Biochemist: The target is an iron-sulphur cluster biosynthesis protein from Thermoactinomycetaceae, or possibly one domain of it: MEVYVTAEAKRVLLKKKPDSEAVLRVASMDEGCGCSADVWFEMNWDLPQETDVRFPAGEGLIVAVDPRSIPAFAPEVIVDYEKERGTFVLKNKNQIFLNHIYI

The starting binder is a nanobody of 116 residues: EVQLVESGGGQVETGGSLRLSCQASGSLSSLLLVAWFRQRPGKEREFVATIIISDGRITYGSSVKGRFTISRDNAKSTVYLQMNSLKPEDTAVYYCYAVSPSDQSWGQGTQVTVSS

Predicted complex (target, then binder):
Amino acid sequence: MEVYVTAEAKRVLLKKKPDSEAVLRVASMDEGCGCSADVWFEMNWDLPQETDVRFPAGEGLIVAVDPRSIPAFAPEVIVDYEKERGTFVLKNKNQIFLNHIYI
Amino acid sequence: EVQLVESGGGQVETGGSLRLSCQASGSLSSLLLVAWFRQRPGKEREFVATIIISDGRITYGSSVKGRFTISRDNAKSTVYLQMNSLKPEDTAVYYCYAVSPSDQSWGQGTQVTVSS
């Protein structure tokens, strides 16, 4: 799996990073029942977990993904920033996972 | 860095079965997950199945659920994909994918061809 953070997204993320230990968590969520009916996505700052898959994005920025979320994002995920709206976007070539992200 | 080698691909008739193998260079216990992906002709690589090593949770893609089974043999450091009731649309290069705490790896792929 590849994780890309665009230059503008990285610039904004580095300004917003709450402390040196924080990771940017990118996640797919479900109801916890194993059903495929409802899946949603989240992105926010979080504490690192030992079970995280960590993707260094440069300058101390780390994108963290729980192993259970990998199938939802593979083979690639892009963290982008829409400057006019001031929001992040989580996407790949085929779809937008989450739009209008404020962190 | 974990190395992955797929094998077991080949040509089979519709309705047939194949078992793919993915051998890892180290112990499976050092991995977080192992997954199978496939790339059909002219398509992007798509999810087939995964197993989370720590808790044994298994997930299948909707197009293969009920027909394919992922399993493992820790002694052989190998993950399997048993493919039953094969259809022509299952024709693809099948890739093993593994994640460890420090890195991730893809295998070289193995071709599966399902003839009518």
């Amino acid at each position: 799996m590849e994780v890309y953070v665009t230059a503008e997204a990285k610039r904004v993320l580095l300004k917003k990073k709450p402390d040196s230990e924080a990771v940017l968590r990118v996640a797919s969520m479900d109801e916890g029942c194993g059903c495929s009916a409802d899946v949603w996505f989240e992105m926010n700052w979080d504490l690192p977990q030992e079970t995280d898959v960590r993707f260094p994005a440069g300058e101390g920025l780390i994108v963290a993904v729980d192993p259970r979320s990998i199938p939802a994002f593979a083979p690639e995920v892009i963290v982008d920033y829409e400057k006019e709206r001031g929001t992040f976007v989580l996407k790949n070539k085929n779809q937008i996972f989450l739009n209008h992200i404020y962190i | 860095e974990v190395q992955l080698v797929e094998s077991g691909g080949g040509q089979v008739e519709t309705g047939g079965s194949l078992r793919l193998s993915c051998q890892a260079s180290g112990s499976l216990s050092s991995l977080l997950l192992v997954a199978w992906f496939r790339q059909r002709p002219g398509k992007e690589r798509e999810f087939v199945a995964t197993i989370i090593i720590s808790d044994g949770r298994i997930t299948y893609g909707s197009s293969v659920k009920g027909r394919f089974t992922i399993s493992r043999d820790n002694a052989k450091s190998t993950v399997y994909l048993q493919m039953n009731s094969l259809k022509p649309e299952d024709t693809a290069v099948y890739y093993c994918y593994a994640v460890s705490p420090s890195d991730q790896s893809w295998g070289q792929g193995t071709q599966v061809t399902v003839s009518s």

Which site are we discussing?

Structural biologist: Numbering sequentially along each chain, it covers the target's strand V53 to F55, helical residues P67, R68, I70 and P71, and loop residues M1, E50 to D52, A74, P75, K93 and N94. All structures and outcomes here are computed by prediction, with nothing measured in an assay. Each step edits the best design so far, the incumbent. The starting nanobody has no reliable placement on the target.

Biochemist: The first step makes I52L and D55S in the binder's CDR2. Is that variant expected to keep, gain or lose binding?

Structural biologist: Likely to lose binding. One edit moves a hydrophobic branch and the other removes a negative charge. Neither design docks convincingly, so contacts cannot explain the loss or divide it between the edits.

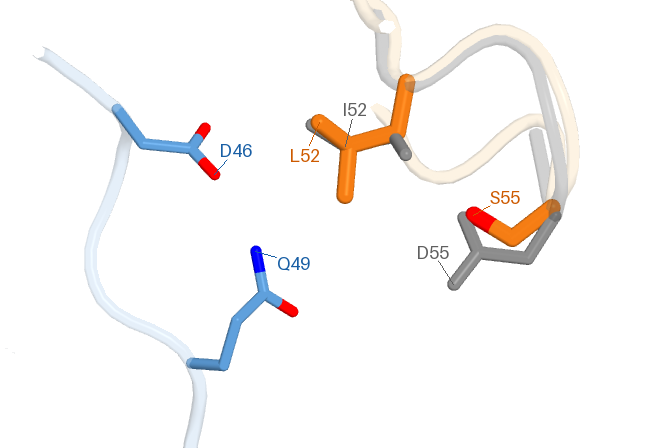
I52L and D55S near target D46 and Q49, with the old binder laid onto the new pose; old side chains are gray, new ones orange and target residues blue. These views use one predicted model apiece and draw its polar contacts as dashes; the text counts only contacts that most of the models share.

Biochemist: Is predicted binding gained or reduced with D55Y in CDR2 and Y97P in CDR3?

Structural biologist: Reduced. An acid becomes an aromatic, while proline replaces a ring and restricts the backbone. Again there is no dependable pose to interpret, and the starting design remains the incumbent.

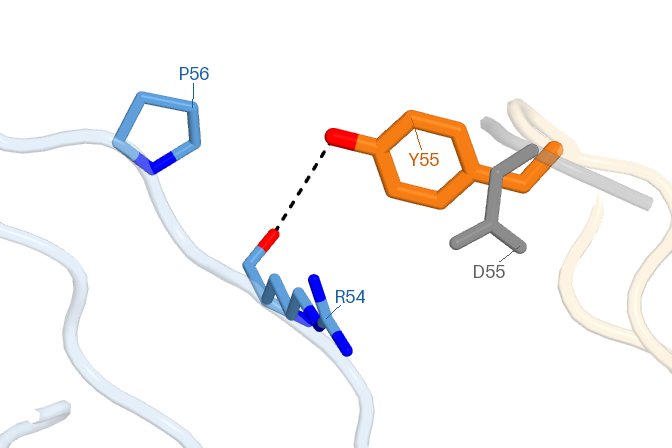
D55Y with target R54 and P56, the old binder laid onto the new pose.

Biochemist: Give me a call on R57Y in CDR2: keep, cut or indifferent?

Structural biologist: Keep; predicted binding improves. The nanobody now settles into a pose, with Y57 resting against target R68. A tyrosine ring offers a broad face to an arginine, whereas the original side chain might have repelled it. This becomes the incumbent.

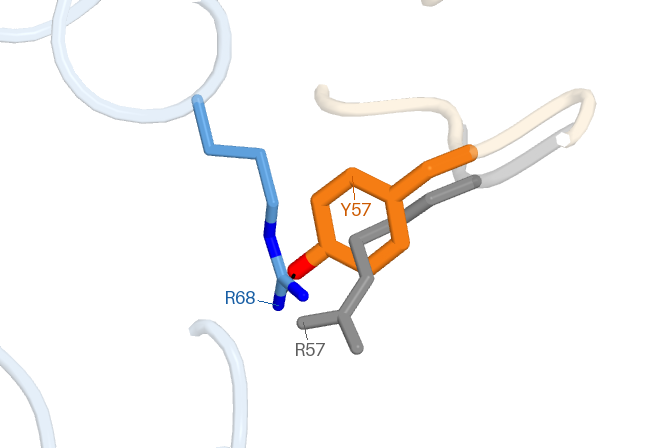
R57Y with target R68.

Biochemist: What is expected of Q104V in CDR3?

Structural biologist: Likely to lose a great deal of binding. Q104 lies against target M1 and hydrogen-bonds to its backbone. Valine is shorter and has no polar group to make that bond, which may be why the pose becomes uncertain.

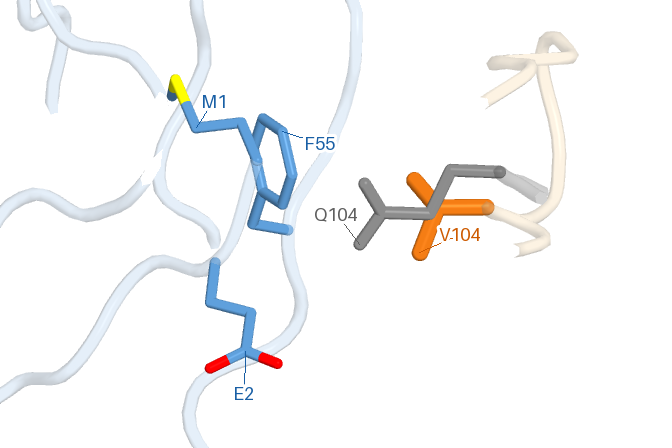
Q104V with target M1, E2 and F55.

Biochemist: Does L32M in CDR1 raise or lower predicted binding?

Structural biologist: Neither; it is about unchanged. Leucine touches target P67, while the more flexible methionine touches T51 and V53 instead. That looks like an even trade of nonpolar contacts, and the incumbent stays.

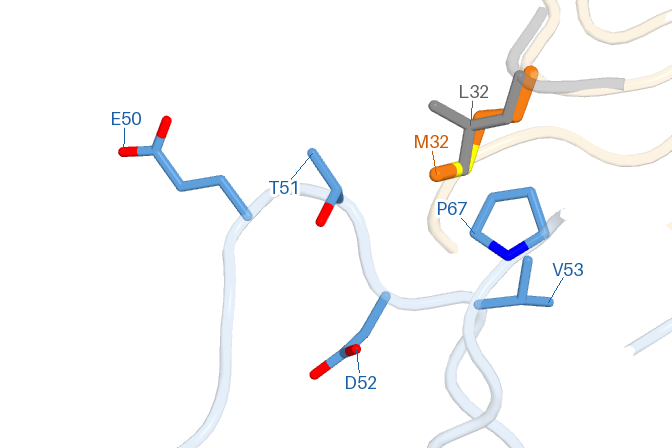
L32M with target E50, T51, D52, V53 and P67.

Biochemist: And your call on its neighbour, L33K?

Structural biologist: Cut; modelled binding worsens sharply. L33 sits against target P67 and I70, a hydrophobic patch that suits leucine. With lysine there is no longer a convincing pose, plausibly because the patch offers nothing to compensate a charge.

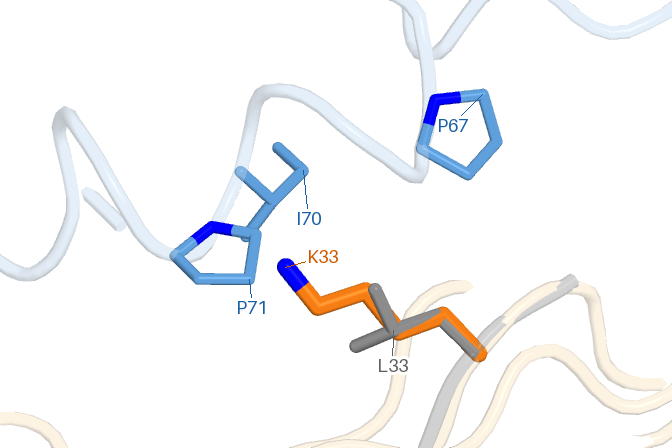
L33K with target P67, I70 and P71, the variant laid onto the earlier design's pose.

Biochemist: Should V99Y in CDR3 keep, gain or lose binding?

Structural biologist: It is predicted to lose heavily. V99 makes a compact hydrophobic contact with target V53, and the tyrosine variant has no settled placement. I infer that there is little room for a larger side chain.

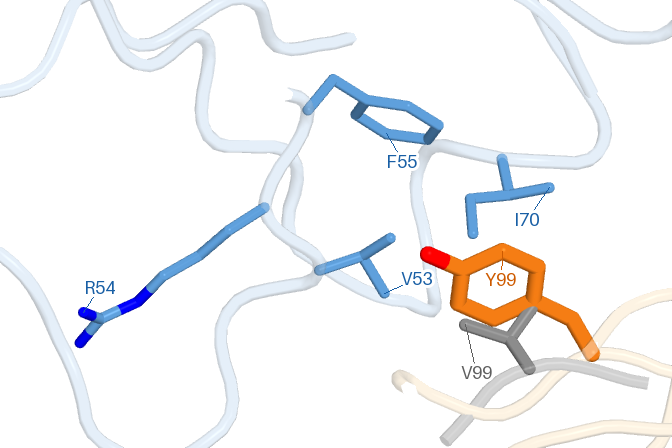
V99Y with target V53, R54, F55 and I70.

Biochemist: Back at binder position 104, is computed binding gained or reduced with Q104K?

Structural biologist: Greatly reduced, and the pose is again unreliable. Lysine has length and can donate hydrogen bonds, yet it does not substitute for glutamine at target M1. Together with the valine result, that suggests a need for the neutral amide, which can both donate and accept.

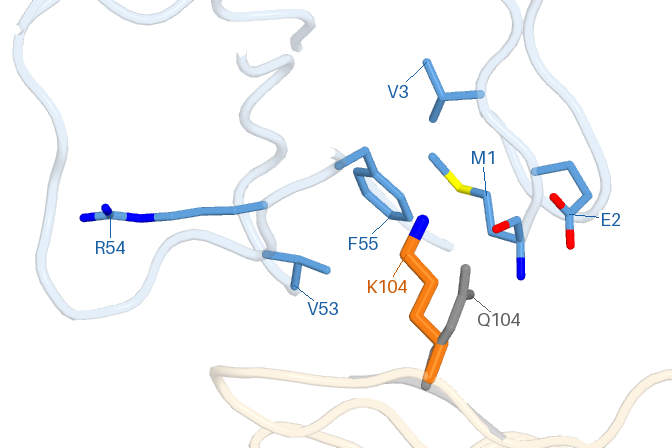
Q104K with target M1, E2, V3 and V53 to F55, the variant laid onto the earlier design's pose.

Biochemist: Keep, cut or indifferent for S102D in CDR3?

Structural biologist: Keep; binding is predicted to improve. Serine has no consistent partner, but aspartate forms a salt bridge with target R54. Binder P101 also gains a backbone-to-backbone hydrogen bond with R54, so the benefit may include better seating of the loop. The new incumbent carries R57Y and S102D.

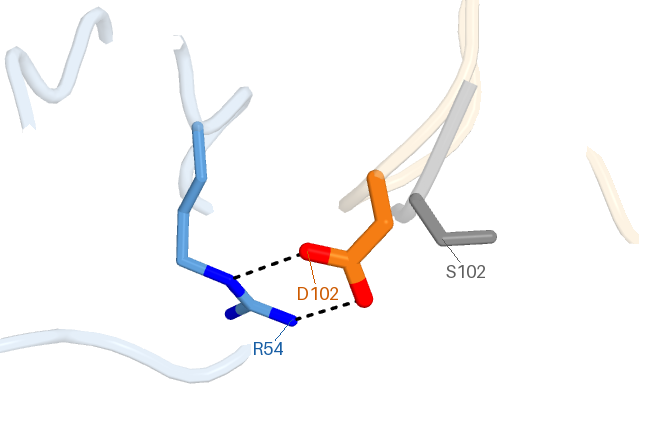
S102D with target R54.

Biochemist: Next come L31F in CDR1 and P101T in CDR3 together. What is the expectation?

Structural biologist: Likely to gain binding. Position 31 makes no lasting target contact as either leucine or phenylalanine. T101 retains the backbone bond to target R54 and adds packing against it. That makes threonine the more visible candidate, but this step cannot separate the two. Both join the incumbent.

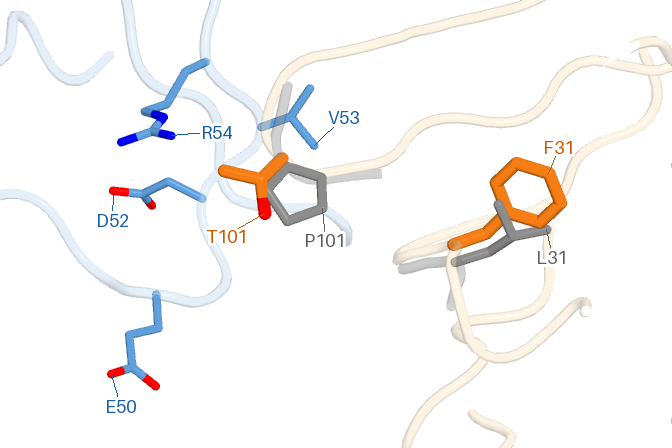
P101T and L31F with target E50, D52, V53 and R54.

Biochemist: Is predicted binding gained or reduced with L32K in CDR1?

Structural biologist: Gained. In this incumbent, L32 touches target T51, V53 and P67. Lysine keeps all three, adds D52 and hydrogen-bonds to the backbone of E50. Its hydrocarbon stem can pack like leucine or methionine, while its amine probably suits this acidic loop. The gain comes even though binder framework residue E44 loses its packing and salt bridge with target K93. K32 is carried forward.

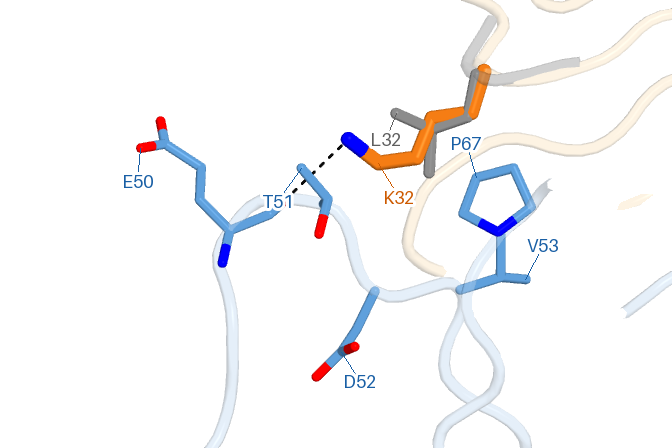
L32K with target E50, T51, D52, V53 and P67.

Biochemist: What is your call on D102N in CDR3?

Structural biologist: Indifferent; predicted binding is essentially flat. The salt bridge goes, and asparagine only grazes target R54. So the charge appears dispensable in this background. Perhaps the shape shared by aspartate and asparagine supports the loop better than serine does, though the contacts do not establish that. The incumbent keeps D102.

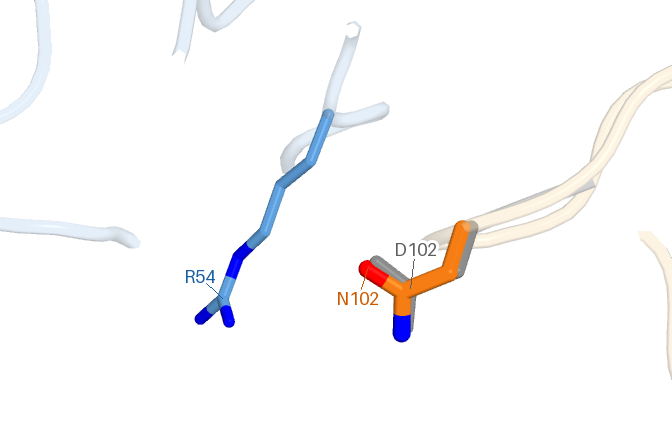
D102N with target R54.

Biochemist: T101P and D102S restore two original CDR3 residues. Is that variant expected to keep, gain or lose binding?

Structural biologist: Likely to lose a lot. The backbone bond to target R54 survives, but position 101 stops packing against it, and serine offers only a glancing contact in place of the salt bridge. Binder K32 also loses touch with target D52. Since asparagine is tolerated, lost charge alone is an unlikely explanation. The two positions may support the loop jointly, and their shares of the loss are unresolved.

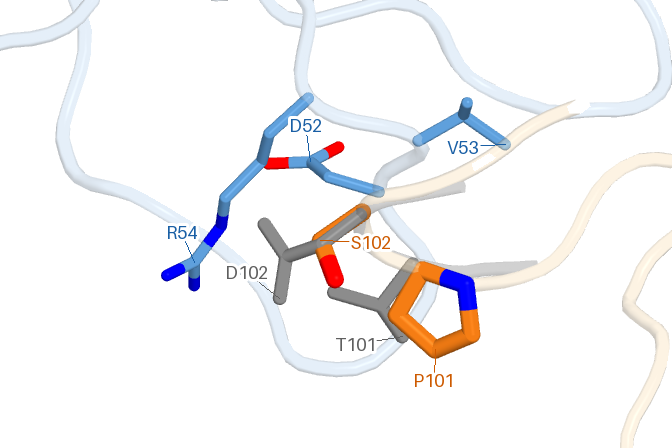
T101P and D102S with target D52, V53 and R54.

Biochemist: Does modelled binding rise or fall with V99I in CDR3?

Structural biologist: It falls. Isoleucine keeps the contact with target V53 and reaches F55 too, so the contacts alone do not explain the drop. A tight space would fit both variants here: one extra carbon costs something, and a tyrosine ring costs far more. V99 stays.

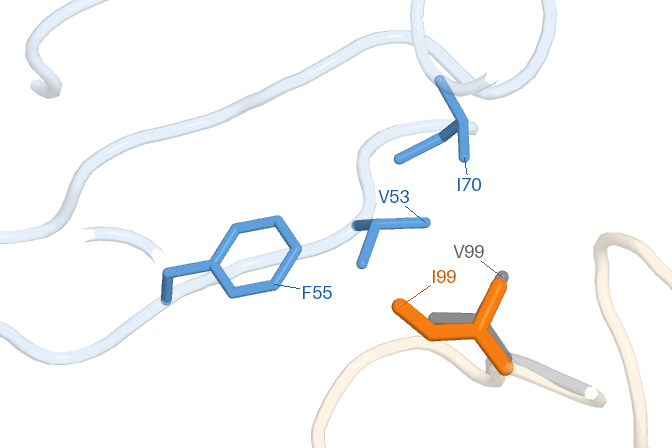
V99I with target V53, F55 and I70.

Biochemist: Give me a call on L33F in CDR1 with S100A in CDR3.

Structural biologist: Cut; predicted binding worsens greatly, and the docking becomes uncertain. In the incumbent, L33 rests on target P67, while S100 only brushes V53. Phenylalanine may be too bulky for a spot that also disfavors lysine, but the serine hydroxyl could matter to the loop's shape. Neither edit can be blamed alone.

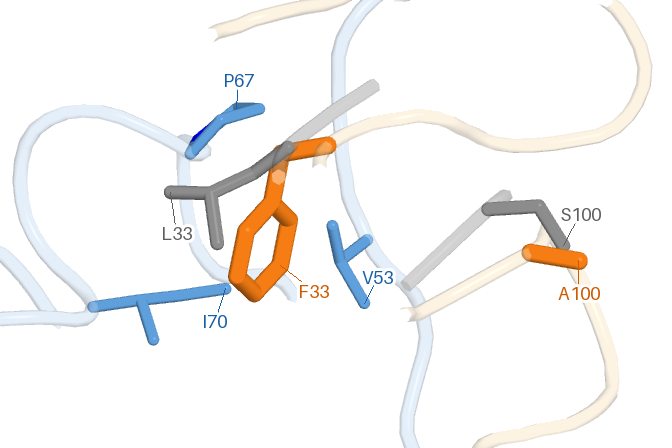
L33F and S100A with target V53, P67 and I70.

Biochemist: What is expected of Y97M in CDR3?

Structural biologist: Likely to lose much of its binding. Y97 packs against target M1 and hydrogen-bonds to its backbone. Methionine has neither ring nor hydroxyl, and no trustworthy pose remains. Both features may help hold the target's N-terminus. The earlier proline also lacks them, though that paired edit says little about this position.

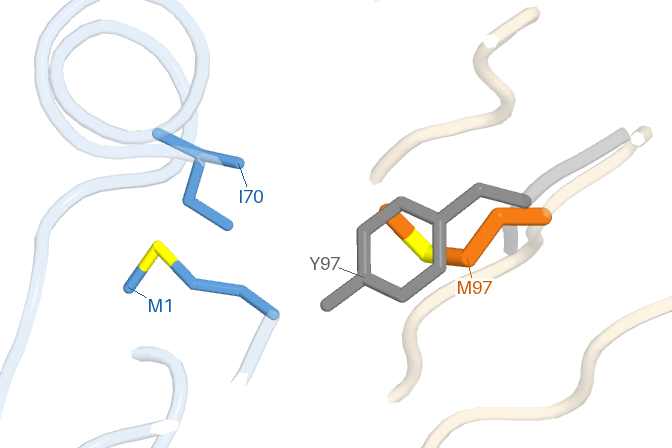
Y97M with target M1 and I70.

Biochemist: Which design is best overall?

Structural biologist: The one carrying L31F, L32K, R57Y, P101T and S102D. It is predicted to bind far better than the start, with moderate confidence in the interface.

Its sequence is: EVQLVESGGGQVETGGSLRLSCQASGSLSSFKLVAWFRQRPGKEREFVATIIISDGYITYGSSVKGRFTISRDNAKSTVYLQMNSLKPEDTAVYYCYAVSTDDQSWGQGTQVTVSS

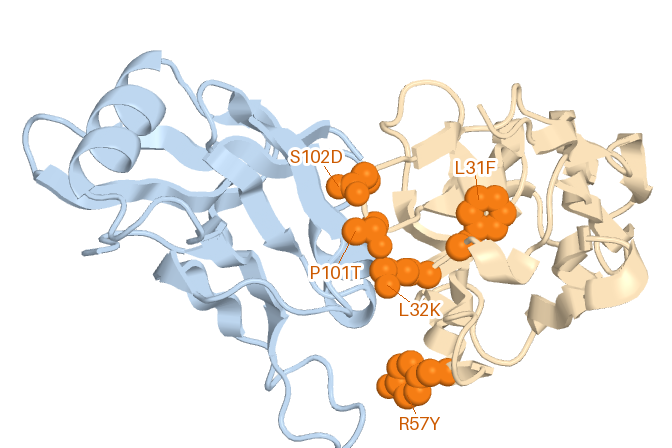
The whole final complex, with the target pale blue, the binder pale orange and side chains that differ from the start as orange spheres.

Biochemist: So what does this target want from a binder?

Structural biologist: At target M1, the predictions favor side chains that both pack and hydrogen-bond to the backbone: the binder's Y97 and Q104. Along the strand, they favor a compact valine at binder position 99 against target V53, then T101 against R54, followed by aspartate or asparagine at 102. The acidic loop from E50 to D52 suits binder K32, with its long stem and positive tip.

On the helical patch, they favor binder L33 against target P67 and Y57 against R68. Binder I52 also packs against both, D55 forms a salt bridge with R68, F47 and T50 cover P71, and F37 meets A74, although no step isolates those contributions. F31 has no demonstrated role of its own.

The predictions argue against lysine at binder position 33, extra bulk at 99, methionine at 97, valine or lysine at 104, and returning to proline and serine together at 101 and 102.